The target is a DUF1476 domain-containing protein from Rhizobiaceae: MNALKLRANAHEIGYALDEKNQFLASARRNKRLGQWAGEMLGKSDVDAYADAVVLSGLERHNGEFAHIRRDFDSAGVGVSDEDIHSQMSNMLRDVLLEMRKV

The starting design is a 76-residue minibinder: RRRRRRFLRDARGWRRVRRYLPLVARFILRALLRAADDDDDDEEDAERAFRSIFRKVVYLVIYLVDQVAQEERRRR

Computed backbone of the complex, before any changes:
């Protein structure tokens, strides 16, 4: 088997796995973010709210942040943009640590 | 009596599927409605829109499979 072909195949597989893992980390982070925001909003079904937040992130860039920002403003929840971003960073760190353990 | 217990266990699997169905339906419907609003006759634009929707659906499936797996771990 050609060494260049082997190396090209390994790079392609590694790139595909990295992309999937990046998506999964982001989606898991957004689930936690939505759960947190749903609790702040007093949602009766926090998990359903969080799934909707994850879907907003799938639909467009920063869709998860925009979704939560809009709902906080509408409900009068006094959480700053900086606090939301801090939660996103902390939760992403936690997700990445959990994924490395498995 | 034993059938009743096993039936409830099987119903838990069905409950998980039912929980995600409205969410999947809404996501697909919104994606299709956005594609329908883009009624440009340019075939290249239609292909790009289709690939974008397909990619989003693939990621949605990946997310849902992950959620089912995580729910099973919590229940042990």

The site is largely helical, with a hydrophobic patch (target Phe23, Leu24, Ala27, Val54, Leu55 and Leu58) bordered by acidic Glu19, Asp47, Asp51 and Glu59 and basic Arg28 and Lys31. Two binder helices lie against it. All structures and outcomes here come from prediction, and none from measurement. Each mutant is made from and compared with the working design, the best so far, and substitutions always refer to the binder.

The first mutant combines L60Y and R75A in the second helix. Leu60 rests on target Leu55 and Leu58, while Arg75 has no lasting contact. Predicted binding is reduced. Tyr60 reaches the same leucines, but binder Leu23 loses target Leu55, so the larger ring may disturb nearby packing here.

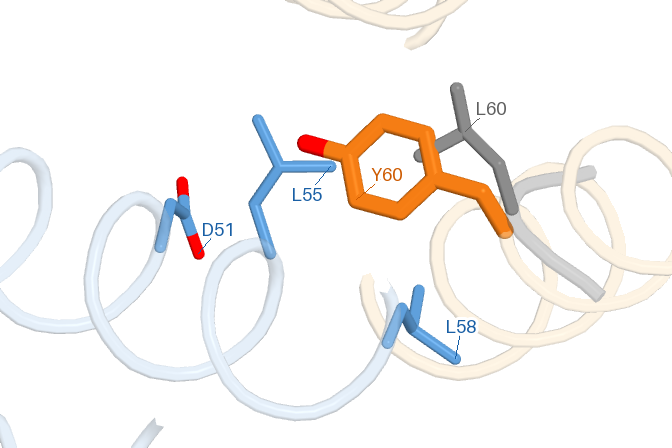
L60Y beside target Asp51, Leu55 and Leu58, with the old side chain gray, the new one orange and target residues blue. Dashes in these pictures mark polar contacts in a single prediction; the text follows the consensus of the predictions, so the two can differ.

Next come P22A, D66Q and Q70E. Pro22 makes no steady contact, Asp66 touches target Leu24 and pairs with Arg28, and Gln70 only grazes that arginine. Computed binding goes up, and this becomes the working design. Glu70 takes over the salt bridge to target Arg28, while Gln66 hydrogen-bonds to it. This double engagement may help, as may removing a proline from the first helix, but the effects cannot be separated.

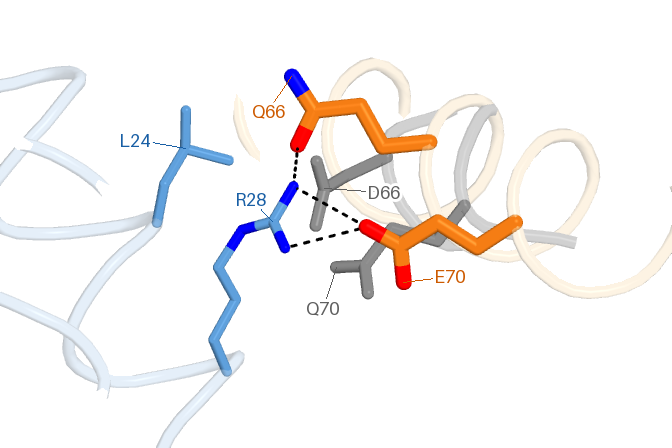
D66Q and Q70E with target Leu24 and Arg28.

R16H is paired with L60Y. Arg16, in the first helix, has no regular partner, and Leu60 now lies against target Phe23 and Leu58. The pair is expected to reduce affinity. His16 makes no steady contact and Tyr60 adds target Leu55, so the contacts do not explain the loss.

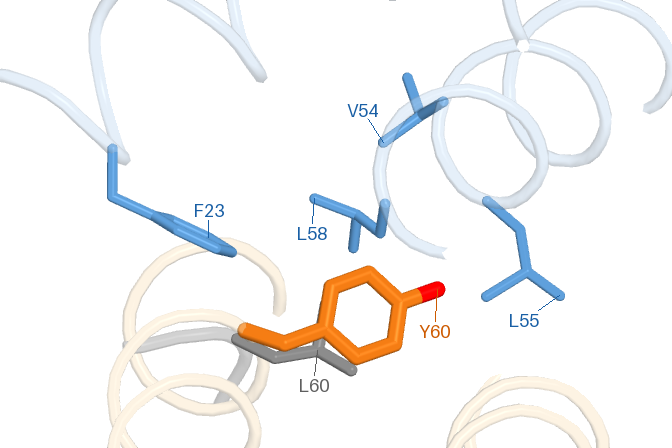
L60Y among target Phe23, Val54, Leu55 and Leu58.

R26A, R55E and Y63P alter three interface residues: Arg26 touches target Leu55, Arg55 pairs with target Glu19, and Tyr63 sits on target Ala27 and Arg28. Computed binding falls sharply, and the binder can no longer be placed reliably. Proline probably distorts the second helix as well as removing the ring, and Glu55 may repel target Glu19.

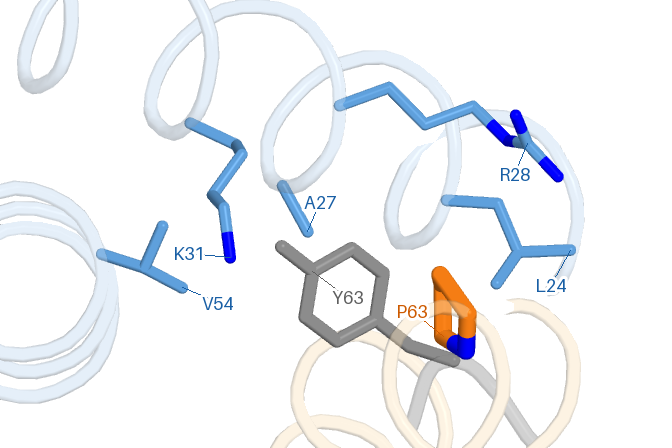
Y63P laid onto the earlier design's pose, with target Leu24, Ala27, Arg28, Lys31 and Val54.

F27A and E71S replace Phe27, which covers target Leu55 and Leu58 from the first helix, and Glu71, which lies near the like-charged target Asp47. Predicted binding is reduced. Neither new residue keeps a contact, and losing the ring's hydrophobic cover likely outweighs any relief of repulsion.

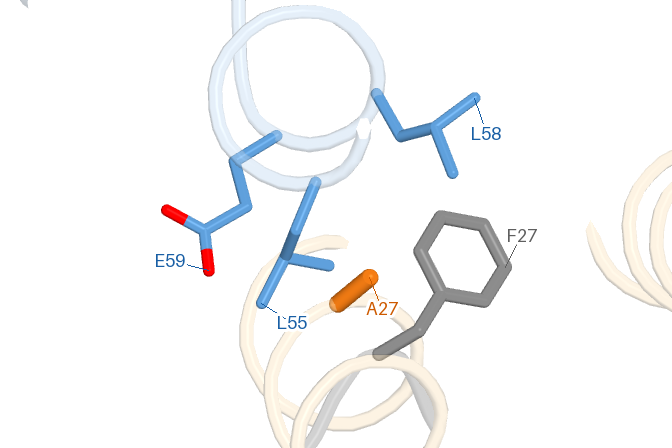
F27A opposite target Leu55, Leu58 and Glu59.

Two lysines enter with R19K and Y59K. Arg19 forms salt bridges with target Asp45 and Asp51, while Tyr59 hydrogen-bonds to target Glu19 and lies along Lys20 and Phe23. Computed binding goes down. Lys19 holds neither bridge, and Lys59 keeps only target Phe23. Arginine's forked head and tyrosine's broad ring plausibly span several partners better than lysine can.

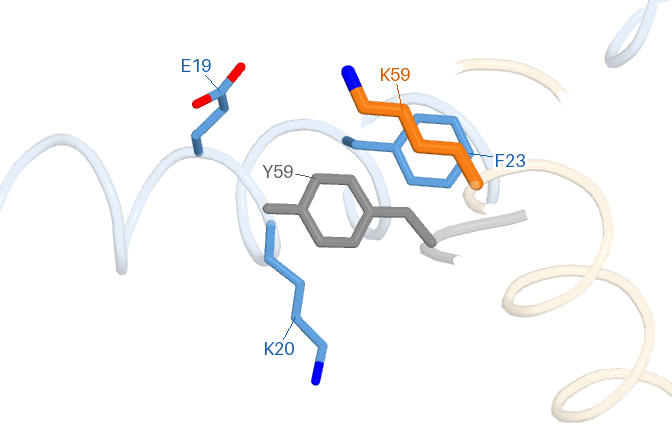
Y59K with target Glu19, Lys20 and Phe23.

In the mutant with R26I and D40G, the outgoing residues are Arg26, which leans on target Leu55, and Asp40, a loop residue with no steady contact. Predicted binding is improved, and both substitutions are carried forward. Ile26 also touches target Leu55, while Gly40 stays unengaged. A nonpolar side chain may suit that leucine better, or glycine may relax the loop.

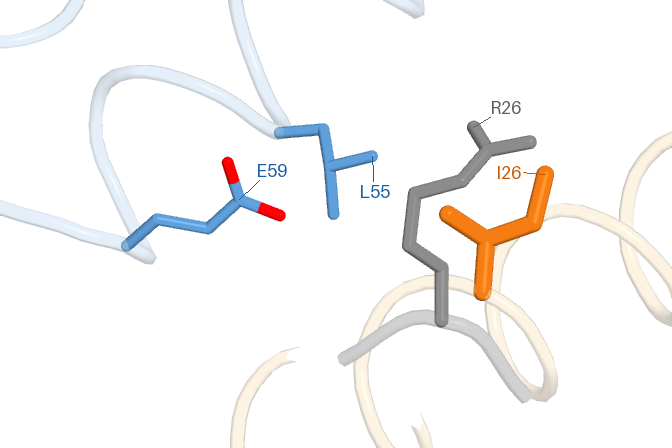
R26I near target Leu55 and Glu59.

L60Y is now combined with E71K. Leu60 touches only target Leu58 at this stage, and Glu71 has no stable partner. The mutant is expected to reduce affinity greatly. Yet Tyr60 spreads over target Phe23, Leu55 and Leu58, and Lys71 pairs with target Asp47. These added contacts leave the drop unexplained.

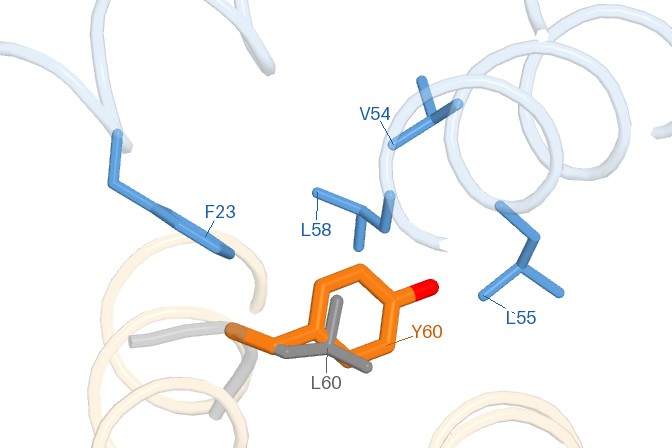
L60Y with target Phe23, Val54, Leu55 and Leu58.

R19Q and Y59Q exchange Arg19, paired with target Asp45 and Asp51, and Tyr59, lying across target Glu19, Lys20 and Phe23. There is a large fall in computed binding. Gln19 merely brushes target Asp45 and Ala48, and Gln59 retains only target Phe23. As with the lysines, lost salt bridges and lost aromatic surface are both plausible causes.

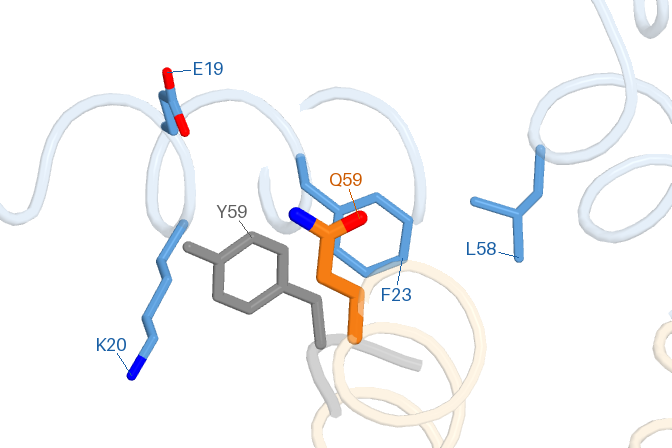
Y59Q beside target Glu19, Lys20, Phe23 and Leu58.

Another mutant joins L60Y to V68L, both in the second helix. Leu60 contacts target Leu58, and Val68 has no persistent contact. Together they are expected to enhance affinity, and both enter the working design. Tyr60 covers target Phe23, Leu55 and Leu58, binder Tyr63 gains target Val54, and Leu68 stays unengaged. Fuller coverage may help, but Tyr60 made the same contacts in two mutants with reduced predicted binding, so the accompanying substitutions seem to matter.

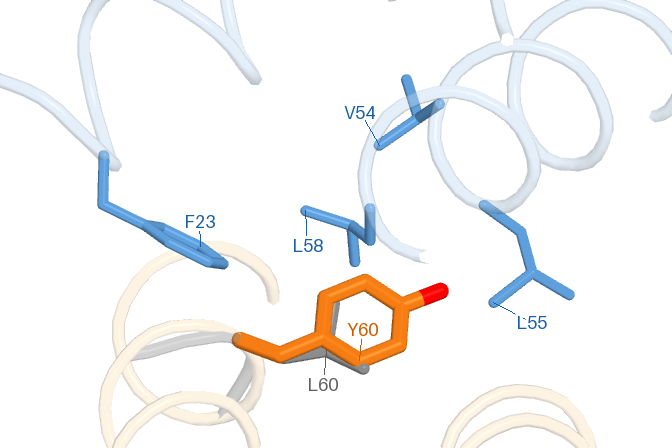
L60Y against target Phe23, Val54, Leu55 and Leu58.

A31T and E71K change one residue in each helix, neither in steady contact with the target. Predicted binding is much reduced. Lys71 bridges to target Asp47 and Thr31 finds no partner, while binder Arg19 loses target Asp45 and Ala48. Threonine, branched and less suited to helices than alanine, may unsettle the first helix.

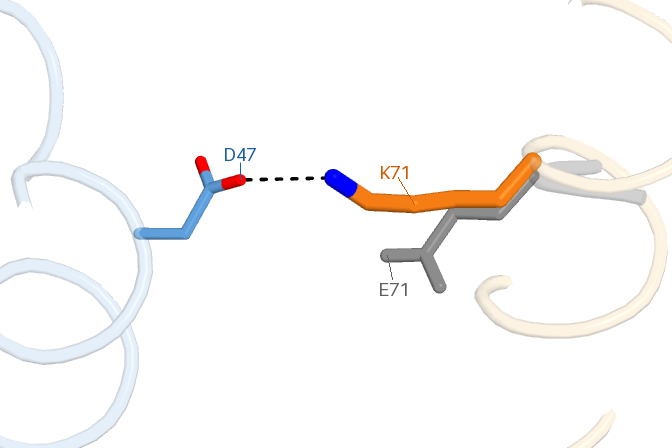
E71K and target Asp47.

R55Y and Y63W replace Arg55, the partner of target Glu19, and Tyr63, which nestles among target Ala27, Arg28 and Val54. Computed binding drops steeply, leaving no dependable model of the complex. Tryptophan may be too bulky for this spot, and Tyr55 cannot form the salt bridge.

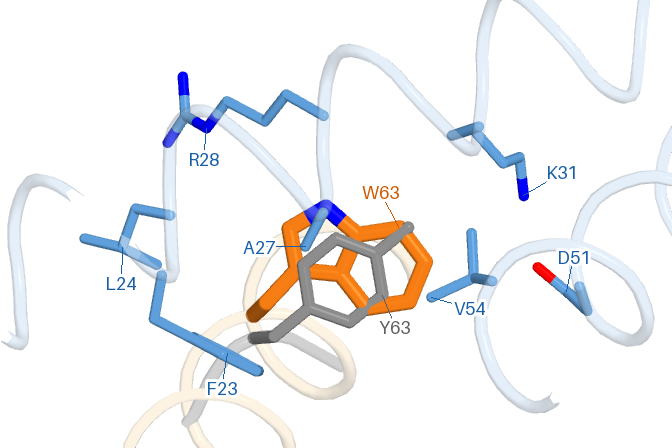
Y63W with target Phe23, Leu24, Ala27, Arg28, Lys31, Asp51 and Val54.

R19M, R30E and Y60W are made together. Arg19 pairs with target Asp45 and Asp51, Arg30 pairs with target Glu59, and Tyr60 covers target Phe23, Leu55 and Leu58. Predicted binding is greatly reduced, and the binder's placement is uncertain. Removing both arginines' salt bridges and facing target Glu59 with an acid are likely costs, though the larger ring could also contribute.

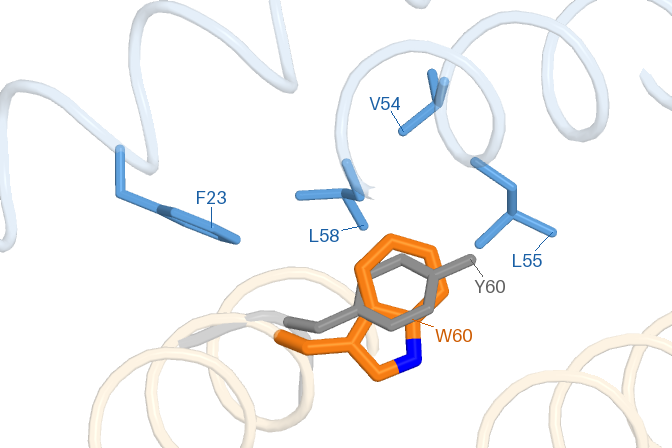
Y60W among target Phe23, Val54, Leu55 and Leu58.

S52E and E71K affect second-helix residues that have no lasting target contact. Predicted binding is essentially unchanged, and the working design stays as it is. Glu52 has no partner, and Lys71 again pairs with target Asp47. That bridge seems to bring little, but lysine here is evidently tolerable in some combinations.

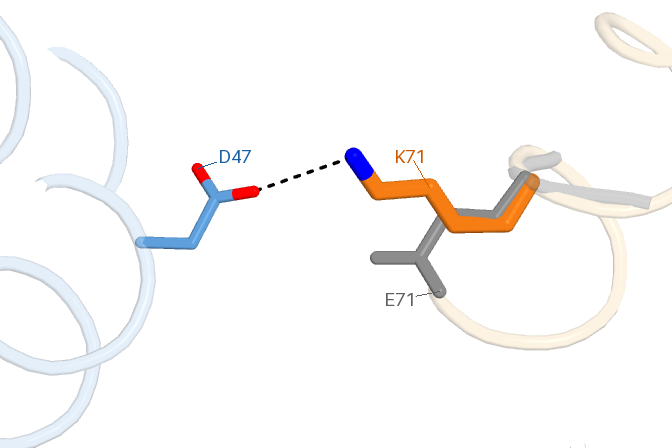
E71K next to target Asp47.

D10T and A31T put two threonines into the first helix, where neither Asp10 nor Ala31 engages the target. Computed binding goes down markedly. The threonines make no steady contacts either, but binder Gln66 loses target Leu24 and Arg28. An indirect effect on helix shape or packing would fit both mutants carrying A31T, although neither isolates it.

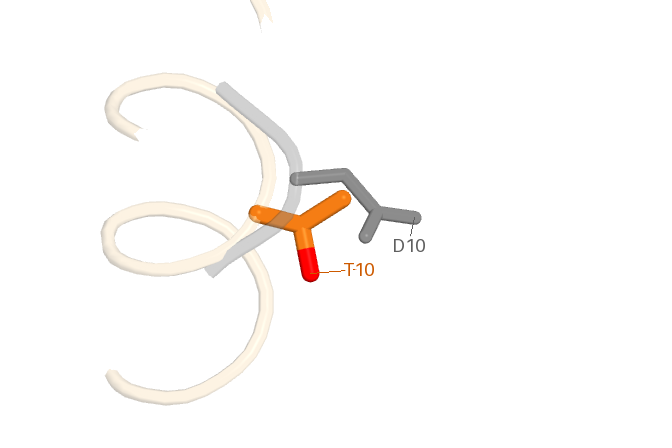
D10T, with no target residue close enough to be drawn.

R16N, L23K and E70D come next. Arg16 now pairs with target Asp47 while lying near target Lys31, Leu23 rests on target Asp51, and Glu70 bridges to target Arg28. The set is expected to reduce affinity substantially. Lys23 still touches target Asp51, but Asn16 and Asp70 lose contact, and binder Arg19 parts from target Asp45. The missing salt bridges probably matter, with aspartate apparently too short to reach target Arg28.

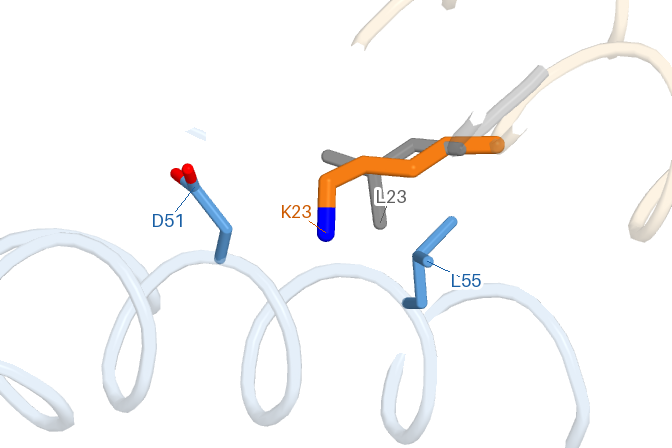
L23K beside target Asp51 and Leu55.

With Y20E, R30M and Y63W, the residues replaced are Tyr20, which skims target Lys31 and Asp51, Arg30, paired with target Glu59, and Tyr63, seated on target Ala27, Arg28 and Val54. Computed binding is far lower, and no trustworthy arrangement emerges. Crowding by Trp63 would fit both mutants that contain it, but the lost salt bridge and a new acid near target Asp51 may also count.

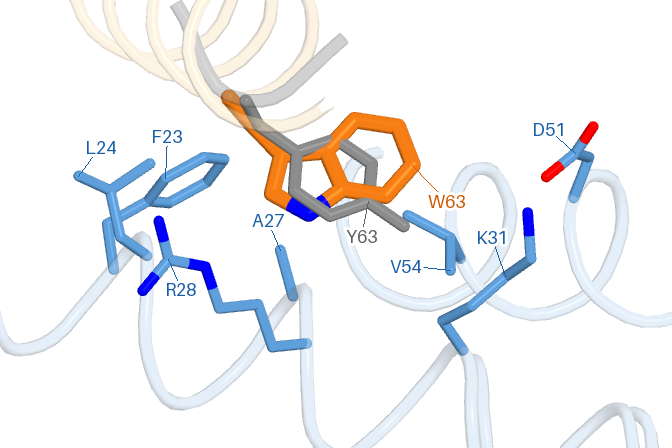
Y63W near target Phe23, Leu24, Ala27, Arg28, Lys31, Asp51 and Val54.

The best design overall carries P22A, R26I, D40G, L60Y, D66Q, V68L and Q70E. Its interface is modelled with confidence, and its predicted binding is greatly improved over the start.

Its sequence is: RRRRRRFLRDARGWRRVRRYLALVAIFILRALLRAADDDGDDEEDAERAFRSIFRKVVYYVIYLVQQLAEEERRRR

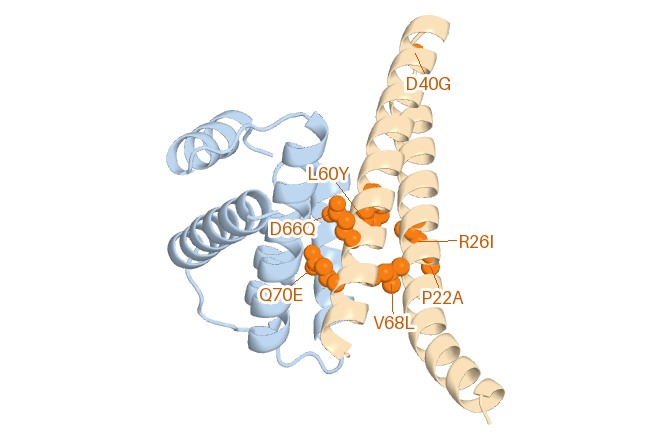
The final complex, with the target pale blue, the binder pale orange and side chains that differ from the start as orange spheres.

Against this target, the predictions favor aromatic cover of the hydrophobic patch: binder Phe27 on target Leu55 and Leu58, Tyr59 on target Glu19, Lys20 and Phe23, and Tyr63 on target Ala27, Arg28 and Val54. Binder position 60 takes leucine or tyrosine, with tyrosine favored only when it came with Leu68. Around the patch, they favor long side chains that complement the target's charges: binder Arg19 for target Asp45 and Asp51, binder Arg16, Arg30 and Arg55 for target Asp47, Glu59 and Glu19 respectively, and binder Gln66 and Glu70 for target Arg28.

The predictions disfavor mutants with proline or tryptophan at binder position 63, no ring at 27 or 59, threonine at 31, a shorter acid at 70, or replacements for the salt-bridging arginines. Every mutant combines substitutions, so each single-position preference is an inference, and an extra contact does not by itself mean better predicted binding.